The target was alcohol dehydrogenase from Actinomycetes.

Target sequence: MRAIQLDRPGGPDALTVRELPAPARADGEVLIRTIASSINPVDSKTRAMAGPERLPMTLGWDLAGVVLASDHPGFSTGDRVIAMSAQFATGRGTWADIVSLPADLLAVAPASVSLSEAATLPLAGLTALQVMDRLRLTAGQTLLVTGAAGAVGGLAVQLAAHDGITVHGLVSRPEHVDAARRLGADTATDQTGELGCYDAVFDTAGVHVPQAVKDGGKYLTVGADTVPDGLASRTLDAGPNYVEQDGAGLSRLAALVDAGALRLRIGAQFPIHQSHQAHRRAEQGGLLGKVVLTF

Starting minibinder sequence: MSLKEKIKKYIKKFFEKNPDLSSKIRKKITEALFNEFQNREGNELEKLPDSELEKKIQKKAKYVKLFFEFFGGDSDDDDFDFLFF

The two are predicted to dock like this:
């Protein structure tokens, strides 16, 4: 079976499509044929920085595919499924034709979209969902989302809008202001100077806007090095969210997609043999939607 | 025993089972667990039997340990550089 392997750290050209033995299904796991995956910044960082003791390794966190074999009552052969594999915990990269994963990482894929569209959801969706669960905002409260047109930020905007939260979006490009508004932001801007003061800030872009959180508010990030200094003394909660594997969370997200509350966005698609071009496109930025890998 | 004292007890048990952890990693695990359990699940966690609470804490501690060992635990000279998702 084909897999995208990293033999040595490097740029996109360090990735090689290799033929590997198909994995056997372990007890308590589901064997899945990959239809699509996507590229996340964590994949680019792993590619650039993986230590030699971890190599060779198959990369990838996002999975959309079809069940090949299962002894779990929740999943049958032919089921369309999604998962996030945090490969540091599972040892399983998703950029492979066949993957075996613990059943509790899986959800049935949203029925209303293609598996290529569904591949955009797991990591970005769980990040947004887990942050929104941690913020515990109620209708009428205000939220700033930075990177509001991005993969994580755009899903956070949609989740917050669905819950009746007043959402202000910050984007990096003036042409993305309308995209953030179409996702459900009540207002959006590309100008940091236009920001107000909010009950919560979700800083997905690392722009460092501590002045935008009210005293007694919450300031969450997706990276520890993006947390502004001095927030602990004046916020109820400040820090990074470390995205966790969560099949039940994916089921919640899939239901929201099928209810029309979340739109999934593909910015570009590449077959597995063009993985170099896919990585270069993802690293350029500015794309509305994720870069999808098709198997 | 208070929820905070139980959390400290079960974190300490995790560190006793993992004696080779650096002080940097122990600090990161402790911070992540208290932020998660104080801010998100406090009242619901007080309702759990002690065995279920310990299981949740051990599972979370293991996940955070593996995360930092993969991305930042091998260098004492570098602050952890977090991944943008």
């Amino acid at each position: 079976m084909r897999a995208i392997q990293l033999d040595r750290p490097g740029g996109p050209d360090a990735l090689t499509v290799r033929e590997l033995p198909a994995p056997a299904r372990a007890d308590g796991e589901v064997l899945i044929r990959t239809i699509a995956s996507s590229i996340n910044p964590v994949d680019s960082k792993t590619r650039a920085m993986a230590g030699p003791e971890r190599l060779p390794m198959t990369l990838g966190w996002d999975l959309a595919g079809v069940v090949l074999a299962s002894d779990h009552p929740g999943f049958s052969t032919g089921d369309r499924v999604i998962a996030m594999s945090a490969q540091f915990a599972t040892g399983r990269g998703t950029w492979a034709d066949i993957v075996s994963l613990p059943a509790d990482l899986l959800a049935v894929a949203p029925a209303s979209v293609s598996l290529s569209e569904a591949a955009t959801l797991p990591l970005a969706g769980l990040t947004a969902l887990q942050v929104m669960d941690r913020l515990r905002l109620t209708a009428g409260q205000t939220l700033l989302v930075t990177g509001a047109a991005g993969a994580v930020g755009g899903l956070a905007v949609q989740l917050a809008a669905h819950d009746g939260i007043t959402v202000h979006g910050l984007v990096s490009r003036p042409e993305h202001v309308d995209a953030a508004r179409r996702l459900g932001a009540d207002t959006a801007t590309d100008q940091t100077g236009e920001l107000g003061c909010y009950d919560a800030v979700f800083d997905t872009a690392g722009v460092h806007v501590p002045q935008a959180v009210k005293d007694g508010g919450k300031y969450l990030t997706v990276g520890a090095d993006t947390v502004p200094d001095g927030l602990a003394s004046r916020t109820l909660d400040a820090g990074p969210n470390y995205v966790e594997q969560d099949g039940a969370g994916l089921s919640r997200l899939a239901a929201l997609v099928d209810a029309g509350a979340l739109r999934l966005r593909i910015g570009a698609q590449f077959p597995i043999h063009q993985s170099h071009q896919a990585h270069r496109r993802a690293e350029q930025g500015g794309l509305l939607g994720k870069v999808v890998l098709t198997f | 025993m208070s929820l905070k004292e139980k959390i400290k007890k079960y974190i300490k048990k995790f560190f006793e089972k993992n004696p080779d952890l650096s002080s940097k990693i122990r600090k990161k695990i402790t911070e992540a667990l208290f932020n998660e359990f104080q801010n998100r699940e406090g009242n619901e966690l007080e309702k759990l039997p002690d065995s279920e609470l310990e299981k949740k804490i051990q599972k979370k501690a293991k996940y955070v340990k593996l995360f930092f060992e993969f991305f930042g635990g091998d260098s004492d000279d570098d602050d952890f550089d977090f991944l943008f998702f």

Every structure and binding outcome here was computed, and none was measured.

The first step was F70I/F82S, and its predicted effect on binding was negative. Phe70, in the binder's third helix, had rested against target Thr46, Arg54, Met57 and Phe88. Isoleucine kept only Arg54 and Phe88, which suggested that this patch needed a broad ring. Ser82, in the binder's tail, gained hydrogen bonding to target Lys45, though its separate effect was unknown.

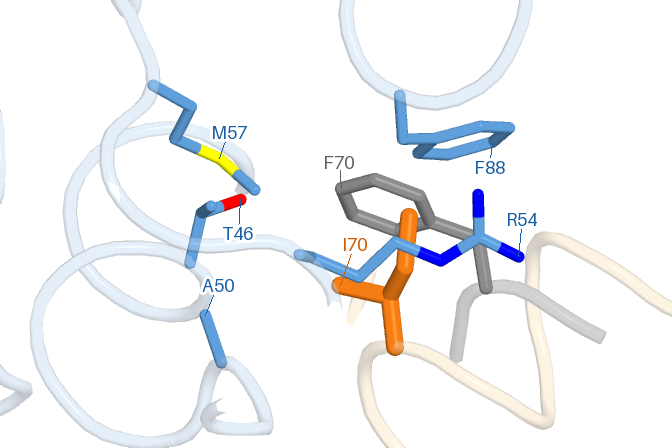
F70I, with the old side chain in gray, the new one in orange, and target Thr46, Arg54, Met57 and Phe88 in blue. Here and below, any dashes link polar atoms that lie close in one sampled model; the discussion ignores those that don't recur across predictions.

With F70L/D81Y/L83K, binding was expected to decrease relative to the starting design. Binder Leu70 reached target Ala50 but lost Thr46 and Met57, so hydrophobicity alone seemed a poor substitute for the ring. In the tail, Tyr81 removed a negative charge near target Asp225, but both it and Lys83 only grazed the surface.

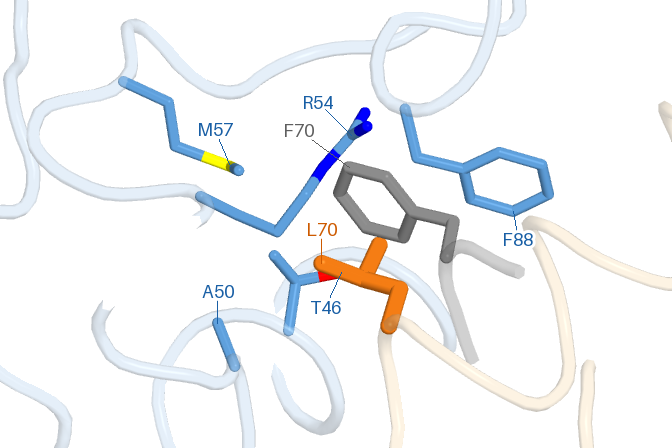
F70L among target Thr46, Ala50, Arg54, Met57 and Phe88.

The next step tried F70Y/F71L/L83R, and modelled binding held about steady. Binder Tyr70 retained target Arg54, Met57 and Phe88 and traded Thr46 for Gln87, consistent with a preference for aromatic rings. Its neighbor Leu71 kept target Val42 but lost Phe88, while Arg83 hydrogen-bonded to the backbone of target Ala205. The starting sequence remained the best design so far.

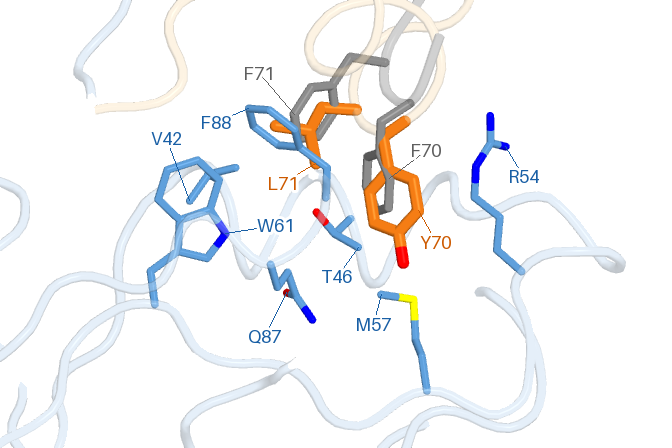
F70Y/F71L with target Val42, Arg54, Met57, Gln87 and Phe88.

Predicted affinity following L66H/F70V/F85M turned out lower. Phe85, at the tip of the binder's tail, had nestled among target Val42, Trp61, Leu123 and Val243, whereas methionine found no stable contact. In the third helix, Val70 lost target Thr46 and Met57, while His66 kept leucine's partners. Either missing phenylalanine could have explained the decline.

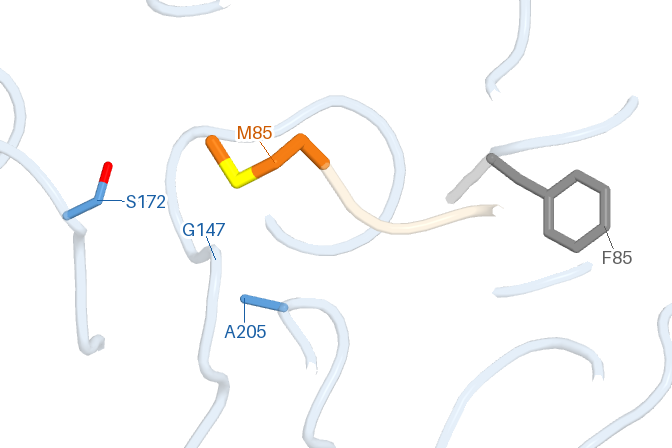
F85M with target Gly147, Ser172 and Ala205, the old binder overlaid on the new pose.

For A32L/E69D/F84L, computed binding moved in no clear direction, and the swaps were not kept. Leu32, in the binder's second helix, added target Pro240 to its contact with Tyr242, while Asp69 lost a backbone hydrogen bond to target Arg54. In the tail, Leu84 exchanged target Pro41 for Lys45 and a backbone bond with Val42. These gains and losses may have cancelled.

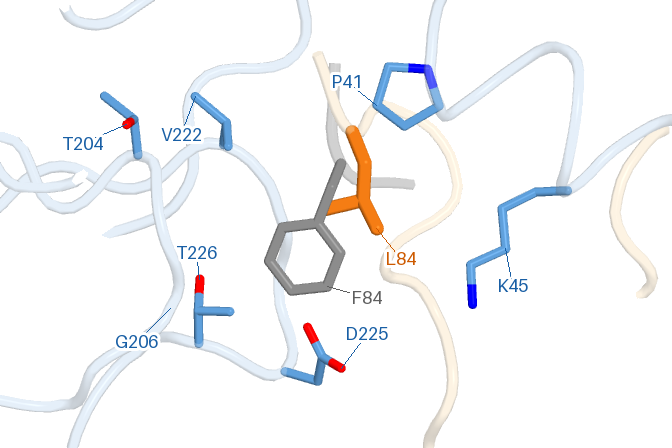
F84L near target Pro41, Lys45 and Val222.

When the binder took on F80D/L83F, its engagement with the target was predicted to be preserved. In the tail, Phe80 had only brushed the target, so aspartate had little to lose. Phe83 settled against target Gly206 and Asp225, but the pair brought no net benefit and was left behind.

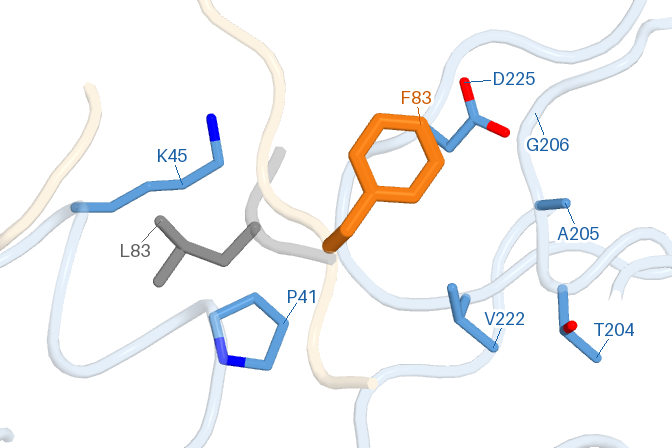
L83F beside target Ala205, Gly206, Val222 and Asp225.

The computed effect of L66Y/E69D/F85Y on binding was strongly negative. The binder could not be placed reliably, so no new contacts were available to explain the result. One possibility was that the hydrophobic pocket around binder Phe85 tolerated an added hydroxyl poorly, but the two third-helix swaps could also have contributed.

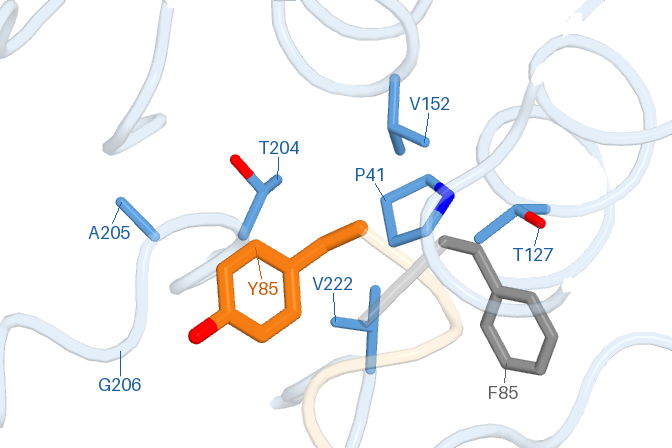
F85Y with target Pro41, Thr127, Val152 and Val222.

Once N39G/Y63F was introduced, binding was expected to decrease. Tyr63, in the binder's third helix, had hydrogen-bonded to the backbone of target Val243. Phenylalanine, which lacks the hydroxyl, lost that bond and its packing against target Ala89, Val243 and Glu244. The hydroxyl probably anchored the ring, although Gly39, in a binder loop, also gave up packing against target Asp237.

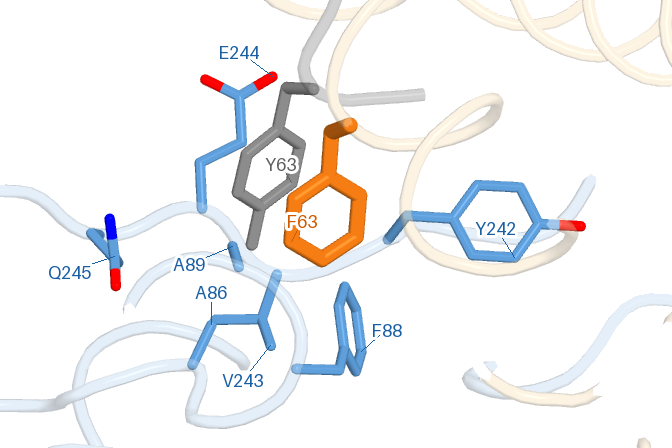
Y63F among target Ala86, Phe88, Ala89, Val243 and Glu244.

Another step tried R40I/K60D/F68W, and modelled binding dropped sharply. No dependable pose emerged, leaving only the old contacts as clues. In the third helix, Lys60 had formed a salt bridge with target Glu244, which aspartate would tend to repel, and Phe68 had leaned on target Tyr242, where tryptophan might have been too bulky. The binder's loop residue Arg40 had made little contact.

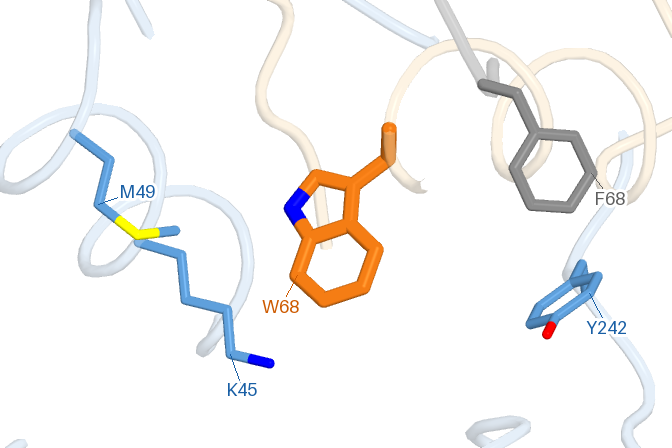
F68W with target Lys45, Met49 and Tyr242.

Predicted affinity after L66M/D81E was essentially unchanged. Binder Met66 lay against target Phe88 and Ala89, as leucine had. Glu81 no longer sat close to the like charge of target Asp225, but only skimmed Lys45. The starting sequence was still the best design so far.

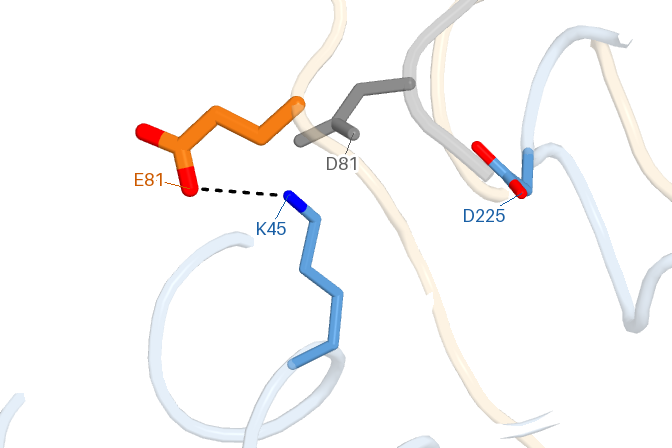
D81E with target Lys45 and Asp225.

For N35S/F82G, the direction of computed binding was upward. In the second helix, Asn35 had scarcely reached target Arg134, whereas serine hydrogen-bonded to it and to the backbone of target Ala238. In the tail, Gly82 replaced a loosely touching ring and made a backbone bond with target Asp225, perhaps because glycine let the chain bend closer. Neither swap was tested alone, and both were carried forward.

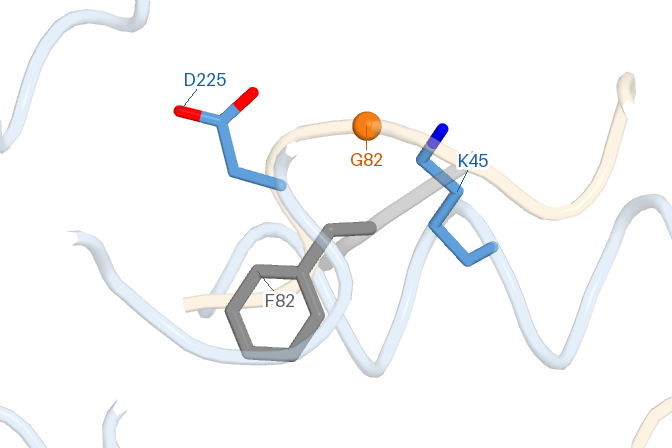
F82G near target Lys45 and Asp225, the old binder overlaid on the new pose.

When that design took on Y63S/E69L/G82F, its engagement was predicted to be severely impaired. Binder Ser63 lost tyrosine's packing and its bond to target Val243, and Leu69 lost the backbone bond to target Arg54. The restored Phe82 touched target Lys45 and bonded to Ala224 instead of Asp225. Losing Tyr63 was a plausible cause, in line with the earlier step containing Y63F.

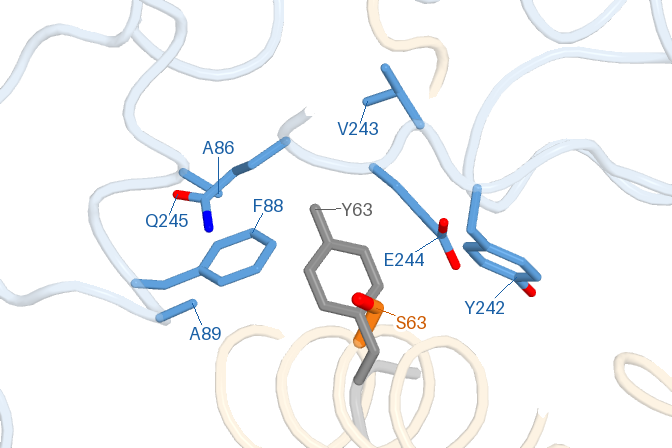
Y63S among target Ala86, Phe88, Val243 and Glu244.

The predicted effect of E36Q/V64L/L66D on binding was positive. Glu36, in the binder's second helix, had sat near target Glu244, and neutral glutamine plausibly relieved that repulsion. In the third helix, Leu64 kept the contact with target Tyr242 using a larger side chain. Asp66 still touched target Phe88, a pairing with no obvious chemical advantage. All three swaps entered the best design so far.

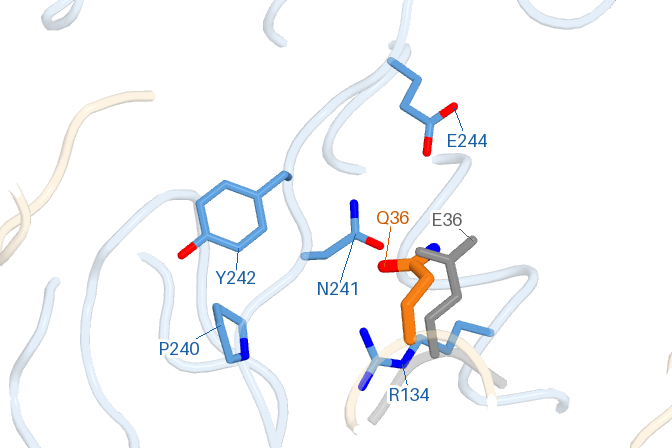
E36Q near target Arg134, Tyr242 and Glu244.

With K8E/R40D/L83I added, binding was expected to increase over the best design so far. Binder Arg40 had lain close to target Arg134 and Arg136, so removing its positive charge probably eased repulsion, even though Asp40 made no lasting contact. Neighboring Glu41 gained packing against target Arg136 and a salt bridge with Lys218. Binder Ile83 kept target Ala205 and Asp225 but lost Gly206, and Glu8, in the first helix, stayed off the interface. These swaps were kept together.

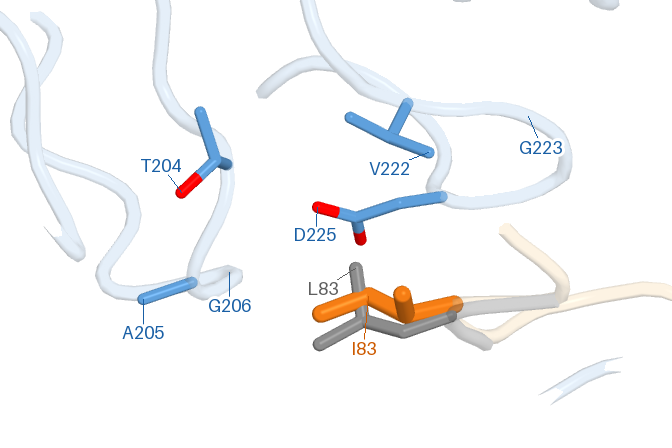
L83I beside target Ala205, Gly206 and Asp225.

The next step tried Q36R/F71N, and modelled binding fell steeply. Phe71, in the third helix, had packed against target Val42, Lys45, Thr46 and Met49, and the small, polar asparagine held none of them. Binder Arg36 also placed a positive charge near target Arg134. Lost packing and new repulsion may both have mattered.

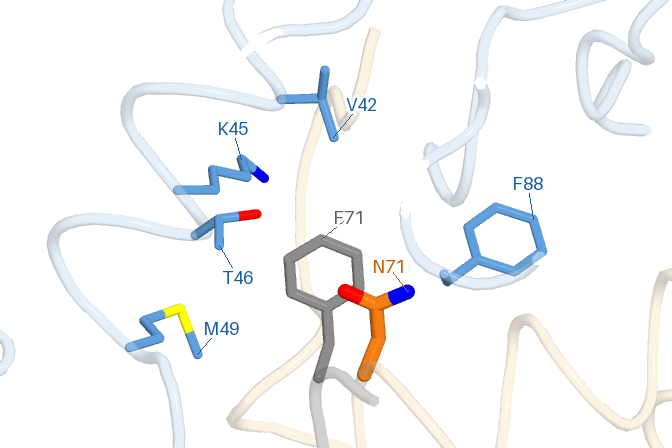
F71N with target Val42, Lys45, Thr46 and Met49.

Computed affinity following R26K/D81N came out about the same. Position 26, in the second helix, had no steady contact with either side chain. Binder Asn81 removed the like charge near target Asp225 but gave up hydrogen bonding to Thr226, possibly an even trade. Neither swap was kept.

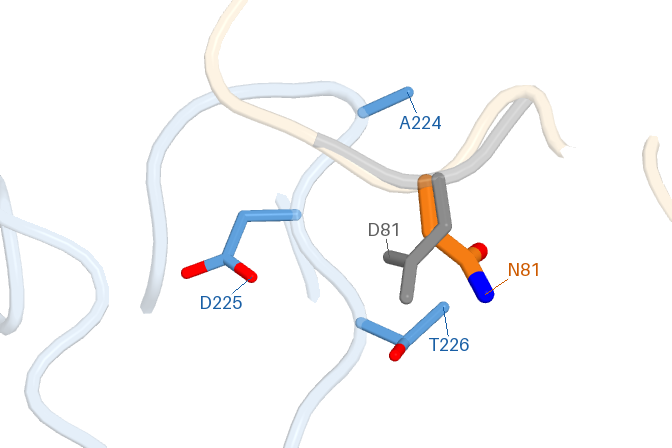
D81N beside target Ala224, Asp225 and Thr226.

The best design overall carried K8E/N35S/E36Q/R40D/V64L/L66D/F82G/L83I. It was predicted to bind far better than the start, and its interface was modelled with confidence.

Final sequence: MSLKEKIEKYIKKFFEKNPDLSSKIRKKITEALFSQFQNDEGNELEKLPDSELEKKIQKKAKYLKDFFEFFGGDSDDDDFDGIFF

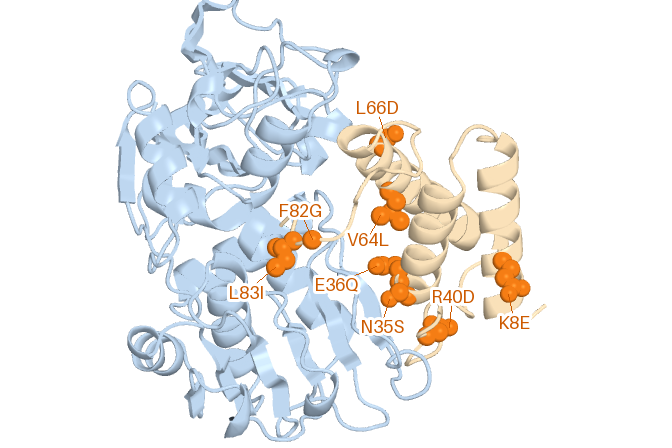
The whole final complex, with the target in pale blue, the binder in pale orange, and side chains that differ from the start as orange spheres.

The predictions favored an aromatic face on the binder's third helix. Tyr63 supplied a ring against target Phe88 and a hydrogen bond to Val243, while Leu64, Phe67 and Phe68 gathered around target Tyr242, and Lys60 paired with target Glu244. Binder position 70 appeared to need an aromatic ring and position 71 a hydrophobic side chain, whereas position 66 accepted methionine or aspartate. In the tail, the favored arrangement put Phe85 in its hydrophobic pocket, with Gly82 and Phe84 making backbone hydrogen bonds.

Near target Arg134, Arg136 and Glu244, the predictions favored a small hydrogen-bonding side chain at binder position 35, a neutral one at 36 and no positive charge at 40. Because the swaps came in groups, these preferences remained inferences. The changes to avoid were those seen in designs predicted to bind less well: aliphatic residues at 70, asparagine at 71, replacement of Tyr63 or Phe85, and like charges facing each other at 36 or 60.